Biochemist: The target is a bacterial DUF6036 domain-containing protein, with this sequence: MSITPAAVEVIRALSAVLPRFGPWYLFGAQAVIAFGVPRLSADVDVTLRLAPESRHAFIDDMKAAAFELRAGDAELVRLTSVLPFVHSPTGMPVDVVLAGSGLEDEFLQRARPIRLEDVQVPTIDPEDLVIAKILAGRPKDLDDARGLWRIHGARLDAVRIRRVLQLLEDALAQNDLVPVFEEIQRHV

The starting minibinder is: MTLEEFKEKWGEKFKYDSKSFFLTDALADLAEIISLEKAKEIFRKAKKNGSDNFLEVLDEYLK

All the structures and outcomes here are computed predictions, untested by experiment.

Does changing L to Y at binder position 27, together with K to L at position 40, enhance predicted binding?

Structural biologist: No, it reduces it. In the parent, meaning the best design so far, L27 in helix 2 rests against the target's D170 and A171, while K40 in helix 3 forms a salt bridge with D170. The variant has no reliable pose. A bulkier ring and the lost charge could each be responsible, so we keep the parent.

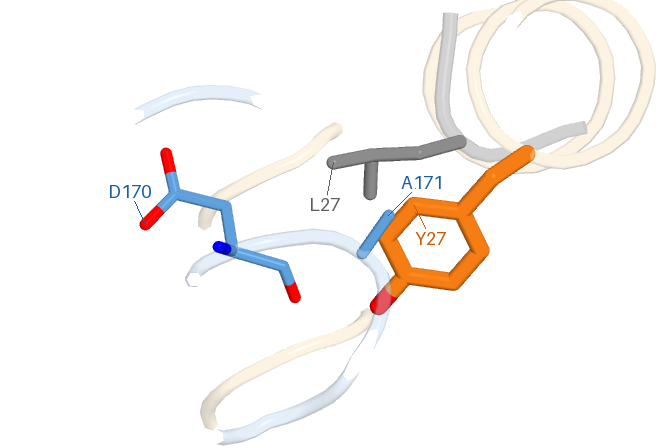
L to Y at position 27, overlaid on the parent's pose near D170 and A171, with the old side chain gray, the new one orange and target residues blue. Dashes in these pictures mark polar contacts in a single prediction; the description keeps to bonds found in a majority of the models.

Biochemist: Would you keep or drop D to S at binder position 17?

Structural biologist: Either way; predicted binding hardly shifts. This loop aspartate only grazes the target's S81, and serine finds no lasting contact, so there seems little to lose. D17 stays.

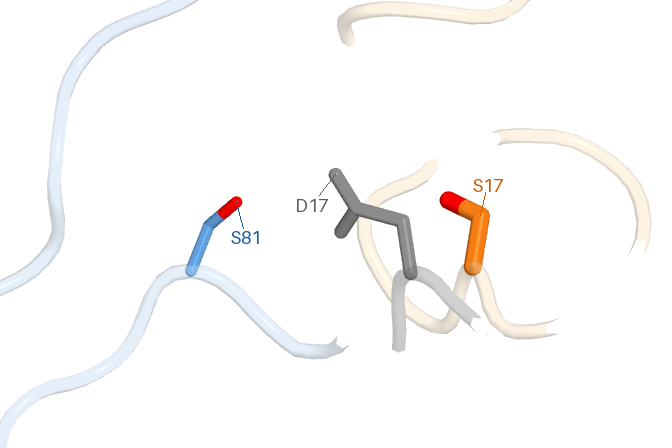
D to S at position 17, beside the target's S81.

Biochemist: Claim: L to N at position 27 makes a better binder than the parent. Agree or disagree?

Structural biologist: Disagree; it's predicted to bind worse, and we discard it. Leucine covers the target's D170 and A171, whereas with asparagine the binder can't be placed with any certainty. A polar amide is probably a poor partner for the methyl group of A171.

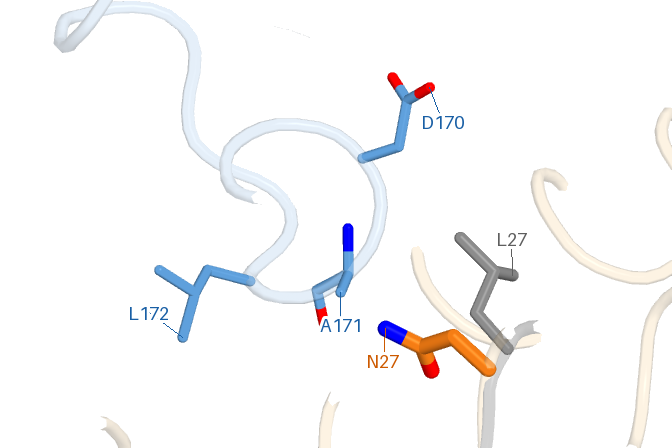
L to N at position 27, overlaid on the parent's pose by the target's D170, A171 and L172.

Biochemist: Does D to P at position 25, with K to L at position 47, enhance binding?

Structural biologist: No, modelled binding falls. The binder's D25 lies against the target's S101 and hydrogen-bonds to the G102 backbone. Its K47 hydrogen-bonds to the target's L172 backbone and touches A173. Neither new side chain can make such bonds, and proline may distort helix 2. With two mutations and no dependable pose, I can't divide the blame. Neither is kept.

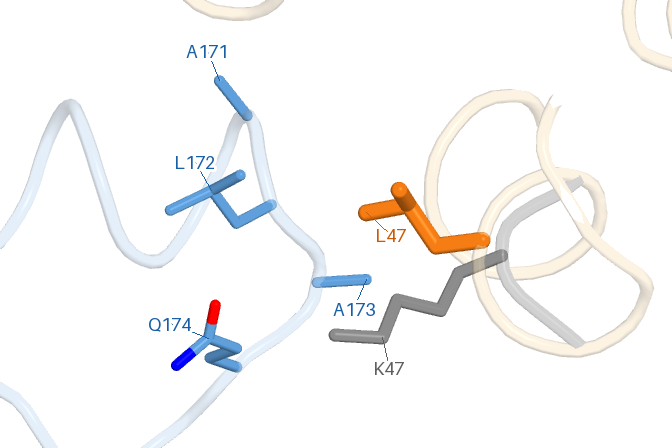
K to L at position 47, overlaid on the parent's pose near target residues A171 to Q174.

Biochemist: Would you keep or drop F to Q at position 43?

Structural biologist: Drop it; predicted binding suffers. From helix 3, the phenylalanine presses on the target's A171, and the glutamine variant has no clear docking position. I infer that this alanine favors a hydrophobic cover, though the ring may also support the binder's own fold.

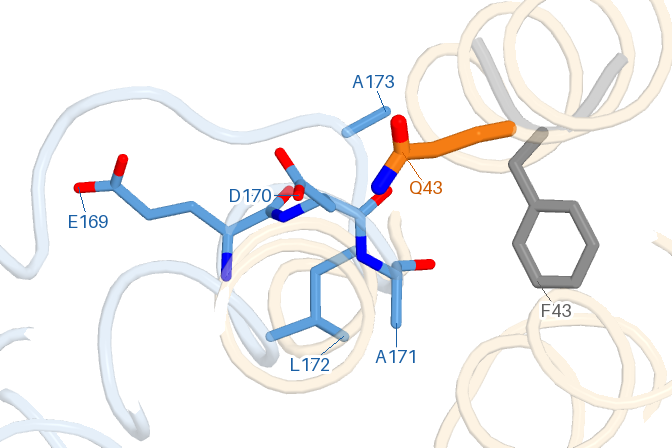
F to Q at position 43, overlaid on the parent's pose along target residues E169 to A173.

Biochemist: Claim: S to W at position 51 beats the parent. Agree or disagree?

Structural biologist: Agree, it's predicted to bind better, and it becomes the parent. The loop serine has no consistent contact, while tryptophan just reaches the target's A171 and L172. Its large ring may extend the nonpolar cover there, although such light contact is only a partial explanation.

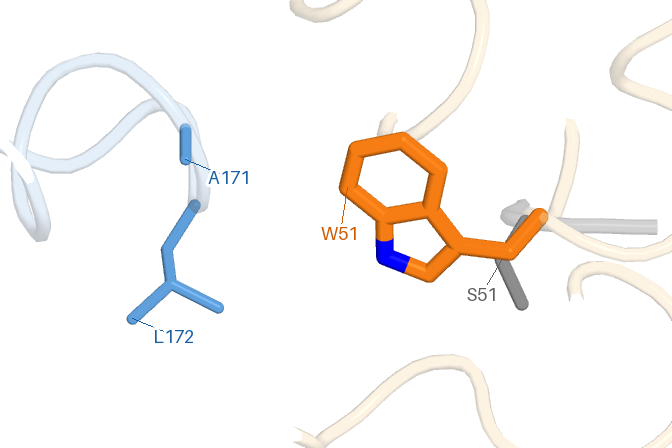
S to W at position 51, next to the target's A171 and L172.

Biochemist: Does K to E at position 40 enhance binding?

Structural biologist: No, it sharply reduces predicted binding. Lysine pairs with the target's D170, and glutamate would put one negative charge against another. The variant's pose is uncertain, but a salt bridge turned into repulsion is the likely cause. K40 stays.

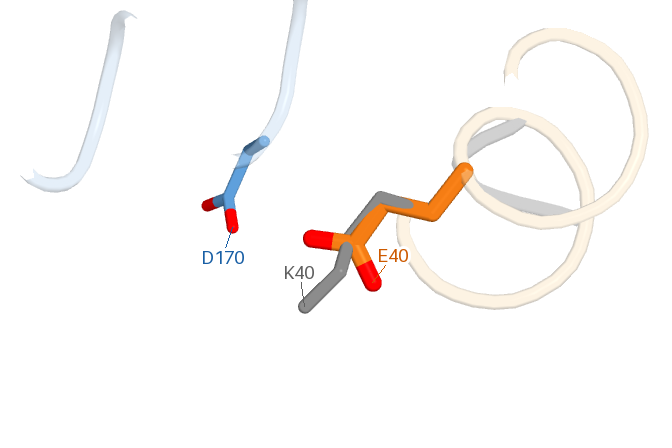
K to E at position 40, overlaid on the parent's pose opposite the target's D170.

Biochemist: Would you keep or drop K to N at position 19?

Structural biologist: Keep it; computed binding improves. Lysine, in the loop before helix 2, has no settled partner on the target. Asparagine touches the target's S81 and hydrogen-bonds to E104. A short polar side chain may fit this spot better, though that doesn't show the hydrogen bond itself brings the gain.

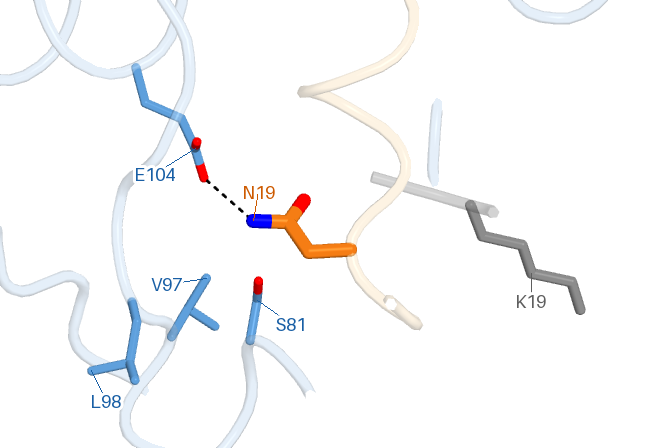
K to N at position 19, with the old binder overlaid on the new pose near the target's S81, V97, L98 and E104.

Biochemist: Claim: L to I at position 23 improves on the parent. Agree or disagree?

Structural biologist: Disagree; it's predicted to bind much worse, so leucine stays. Leucine here contacts the target's A171, and isoleucine reaches both A171 and L172, while the binder's N19 loses touch with S81. Those contacts don't explain so large a drop. Perhaps branching next to the backbone sits awkwardly at this point in helix 2.

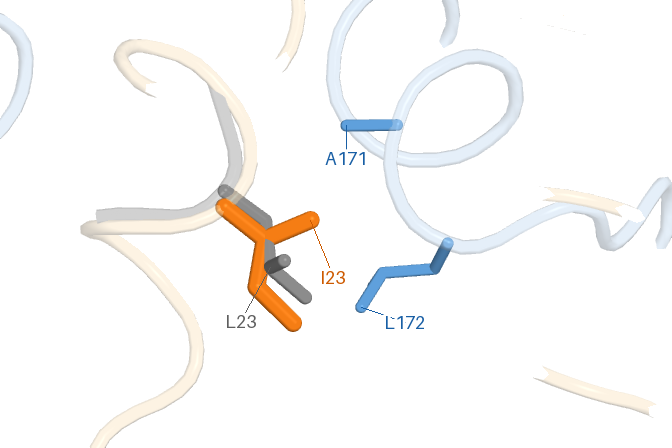
L to I at position 23, facing the target's A171 and L172.

Biochemist: Does K to E at position 47 enhance binding?

Structural biologist: No, predicted binding drops steeply, and we keep lysine. It donates a hydrogen bond to the target's L172 backbone and leans on A173; the glutamate variant yields no trustworthy pose. Backbone carbonyls at the end of a helix welcome a positive donor, so a carboxylate is plausibly repelled.

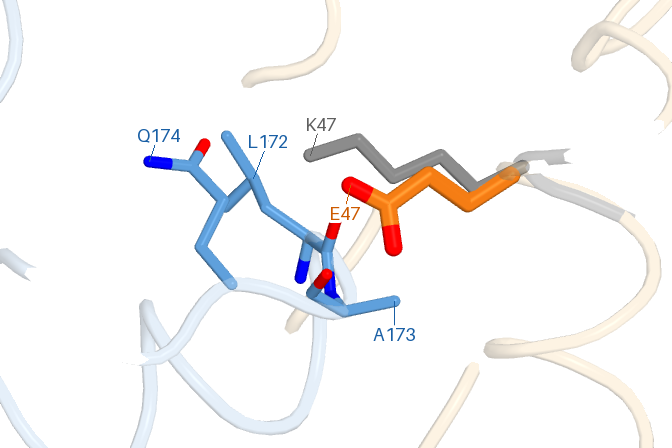
K to E at position 47, overlaid on the parent's pose by the target's L172, A173 and Q174.

Biochemist: Would you keep or drop a variant with L to H at position 23, L to R at position 27 and K to D at position 47?

Structural biologist: Drop it; modelled binding suffers badly. Both binder leucines contact the target's A171, and both become more polar, while position 47 again loses its donor to the L172 backbone. The pose is unresolved and no mutation is isolated, though the glutamate result makes aspartate a suspect.

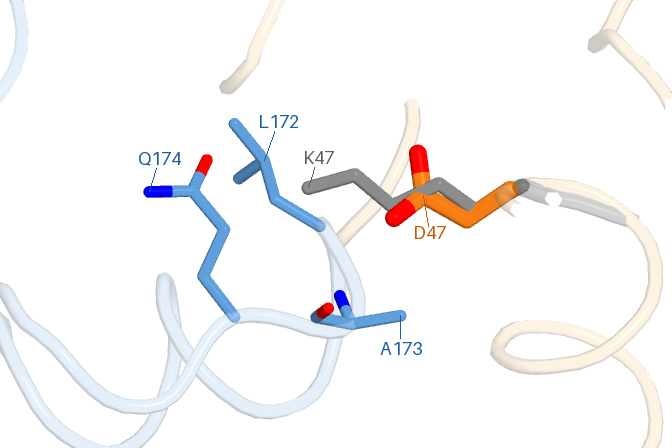
K to D at position 47, overlaid on the parent's pose near the target's L172, A173 and Q174.

Biochemist: Claim: F to Y at position 21, with T to V at position 24, makes a better binder. Agree or disagree?

Structural biologist: Agree, it's expected to bind better, and both carry forward. In helix 2, tyrosine keeps phenylalanine's contacts with the target's L103, E104, F107, L135 and L168. Valine retains threonine's contacts with L167 and A171 and adds L168. The binder's S20 also gains the target's L172, while N19 slips off S81. Trading a hydroxyl for a methyl should suit those leucines, but either mutation could supply the gain.

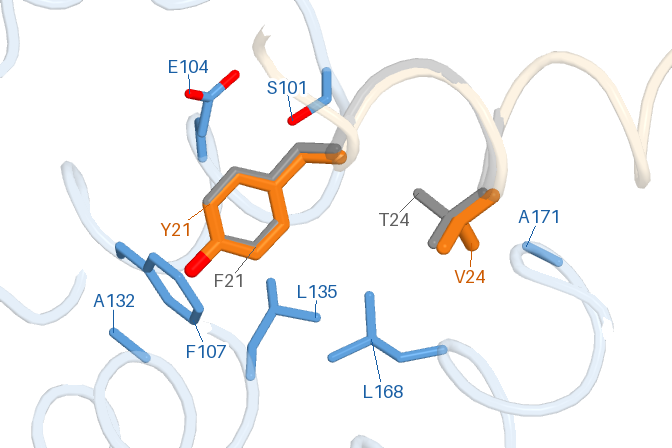
F to Y at position 21 and T to V at position 24, among target residues including E104, F107, L135, L168 and A171.

Biochemist: Does combining L to K at position 23, I to V at position 42 and D to P at position 52 enhance binding?

Structural biologist: Yes, it enhances predicted binding, giving us a new parent. Lysine keeps leucine's contact with the target's A171 and adds L172, presumably through its long hydrocarbon stem. Position 42 in helix 3 and position 52 in a loop have no regular target contact before or after, but might affect the fold. Isoleucine at 23 reached the same residues and fared badly, so contacts alone don't explain this, and no single mutation gets the credit.

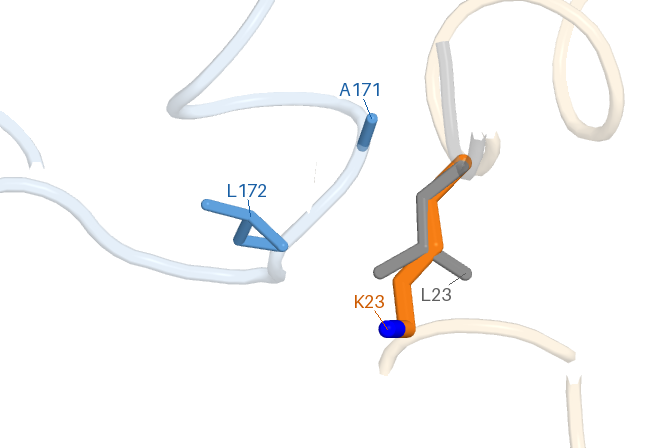
L to K at position 23, alongside the target's A171 and L172.

Biochemist: Would you keep or drop F to A at position 22?

Structural biologist: Either way; computed binding is about level. This helix 2 phenylalanine merely brushes the target's S101, and alanine skims G100 and S101. The ring apparently adds little to the interface. The parent keeps F22.

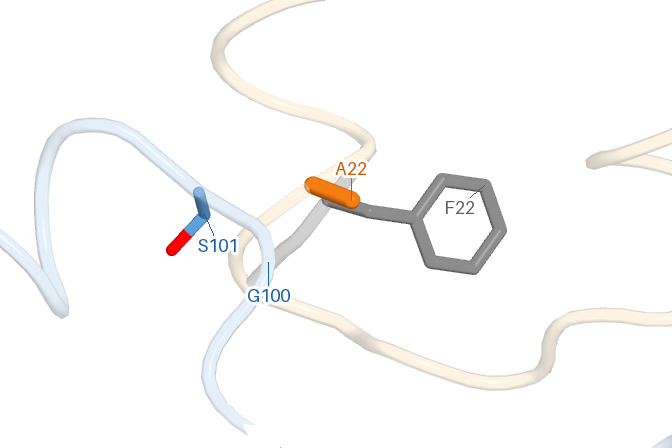
F to A at position 22, near the target's G100 and S101.

Biochemist: Claim: Y to V at position 21 outdoes the parent. Agree or disagree?

Structural biologist: Disagree; it's predicted to bind far worse. Valine still meets the target's L103 and E104 but falls short of F107, L135 and L168. The binder's S20 also loses the target's L172, and V24 loses L167. This hydrophobic pocket seems to need the reach of an aromatic ring, so Y21 stays.

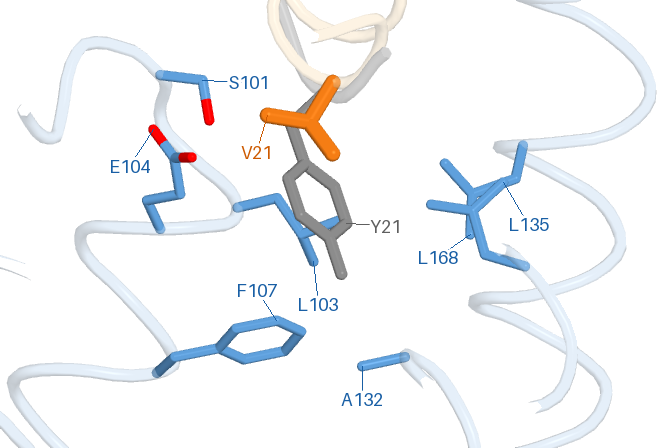
Y to V at position 21, amid target residues including L103, E104, F107, L135 and L168.

Biochemist: Does K to Y at position 23, with R to K at position 44 and K to R at position 47, enhance binding?

Structural biologist: No, predicted binding is essentially unaltered, and the parent stands. Tyrosine keeps lysine's contacts with the target's A171 and L172. At 44, in helix 3, lysine only grazes the target's A173, where arginine makes firmer contact. Arginine at 47 preserves the L172 backbone bond and A173 contact, and adds a hydrogen bond to Q174. Gains and losses may cancel, or all three swaps may be neutral.

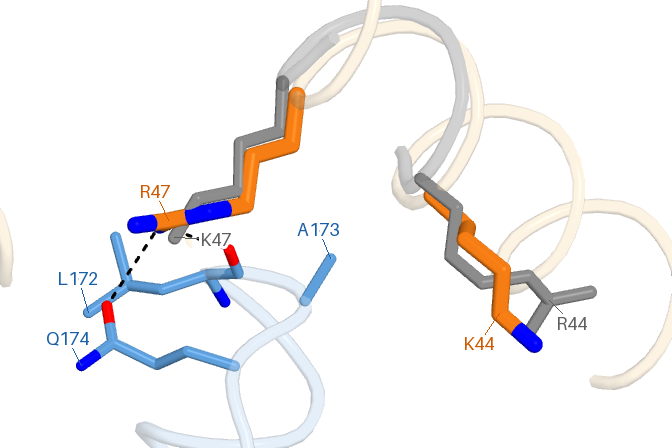
K to R at position 47 and R to K at position 44, by the target's L172, A173 and Q174.

Biochemist: Would you keep or drop Y to F at position 16?

Structural biologist: Either way; modelled binding barely moves, so Y16 remains. From helix 1, tyrosine lies against the target's L76 and L79, and phenylalanine keeps only L79. The hydroxyl and the L76 contact both appear dispensable.

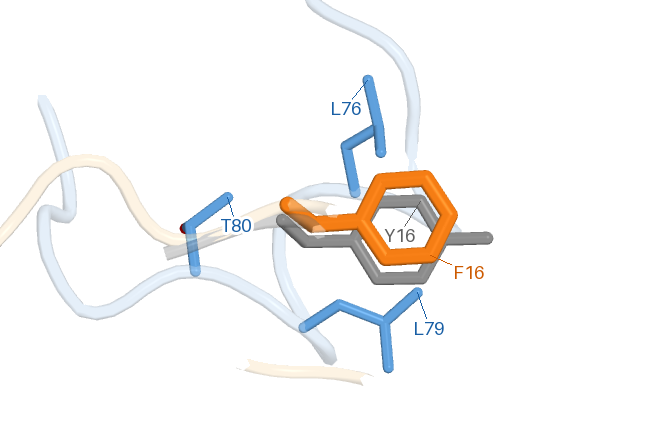
Y to F at position 16, beside the target's L76, L79 and T80.

Biochemist: Claim: N to T at position 19 gives a better binder than the parent. Agree or disagree?

Structural biologist: Disagree; the prediction is about equal, and N19 stays. Threonine gives up the hydrogen bond to the target's E104 and lightly touches S81 and V82, while the binder's K23 loses A171 and L172. Neither that bond nor those lysine contacts look essential. Being short and polar may be enough at 19.

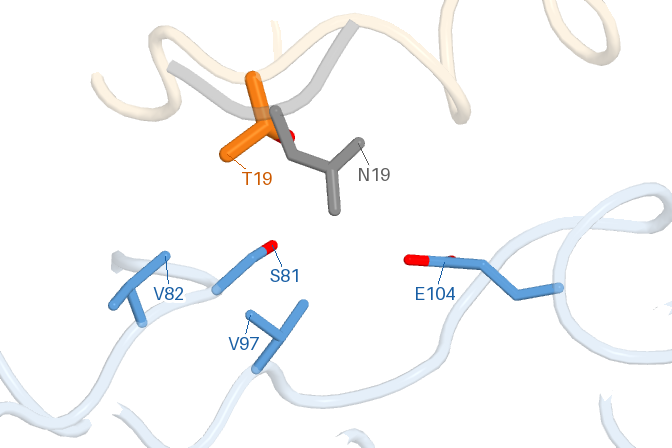
N to T at position 19, near the target's S81, V82, V97 and E104.

Biochemist: Which design comes out best overall?

Structural biologist: The current parent, which has a confidently modelled interface and is predicted to bind far better than the start. It carries K to N at 19, F to Y at 21, L to K at 23, T to V at 24, I to V at 42, S to W at 51 and D to P at 52.

Its sequence is: MTLEEFKEKWGEKFKYDSNSYFKVDALADLAEIISLEKAKEVFRKAKKNGWPNFLEVLDEYLK

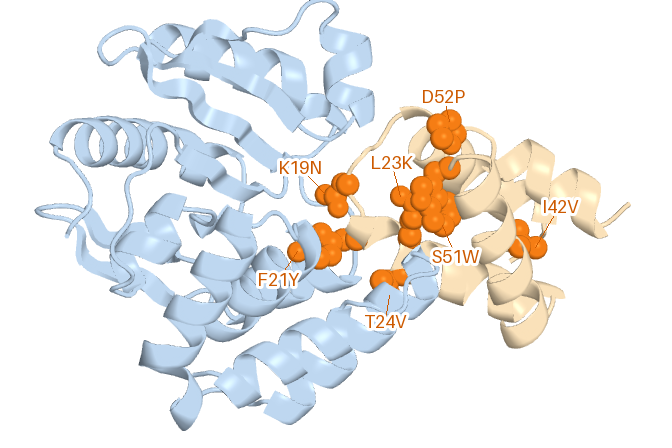
The whole final complex, with the target pale blue, the binder pale orange and side chains that differ from the start as orange spheres.

Biochemist: What does this target want from a binder?

Structural biologist: The predictions favor an aromatic ring at binder position 21, filling the pocket around the target's L103, F107, L135 and L168, with valine at 24 against the neighboring leucines. They also favor hydrophobic cover over the target's A171 and L172, from leucine at 27, phenylalanine at 43 and tryptophan at 51.

Around that core, they favor lysine at 40 opposite the target's D170, lysine or possibly arginine at 47 for the L172 backbone, and a short polar residue at 19. The binder's D25 bonds to the target's G102 backbone throughout the best design's model, though its importance isn't isolated. Positions 16, 17 and 22 tolerate the substitutions tried.

The predictions argue against acids at 40 or 47, polar amides at 27 or 43, isoleucine at 23, and shrinking the ring at 21 to valine.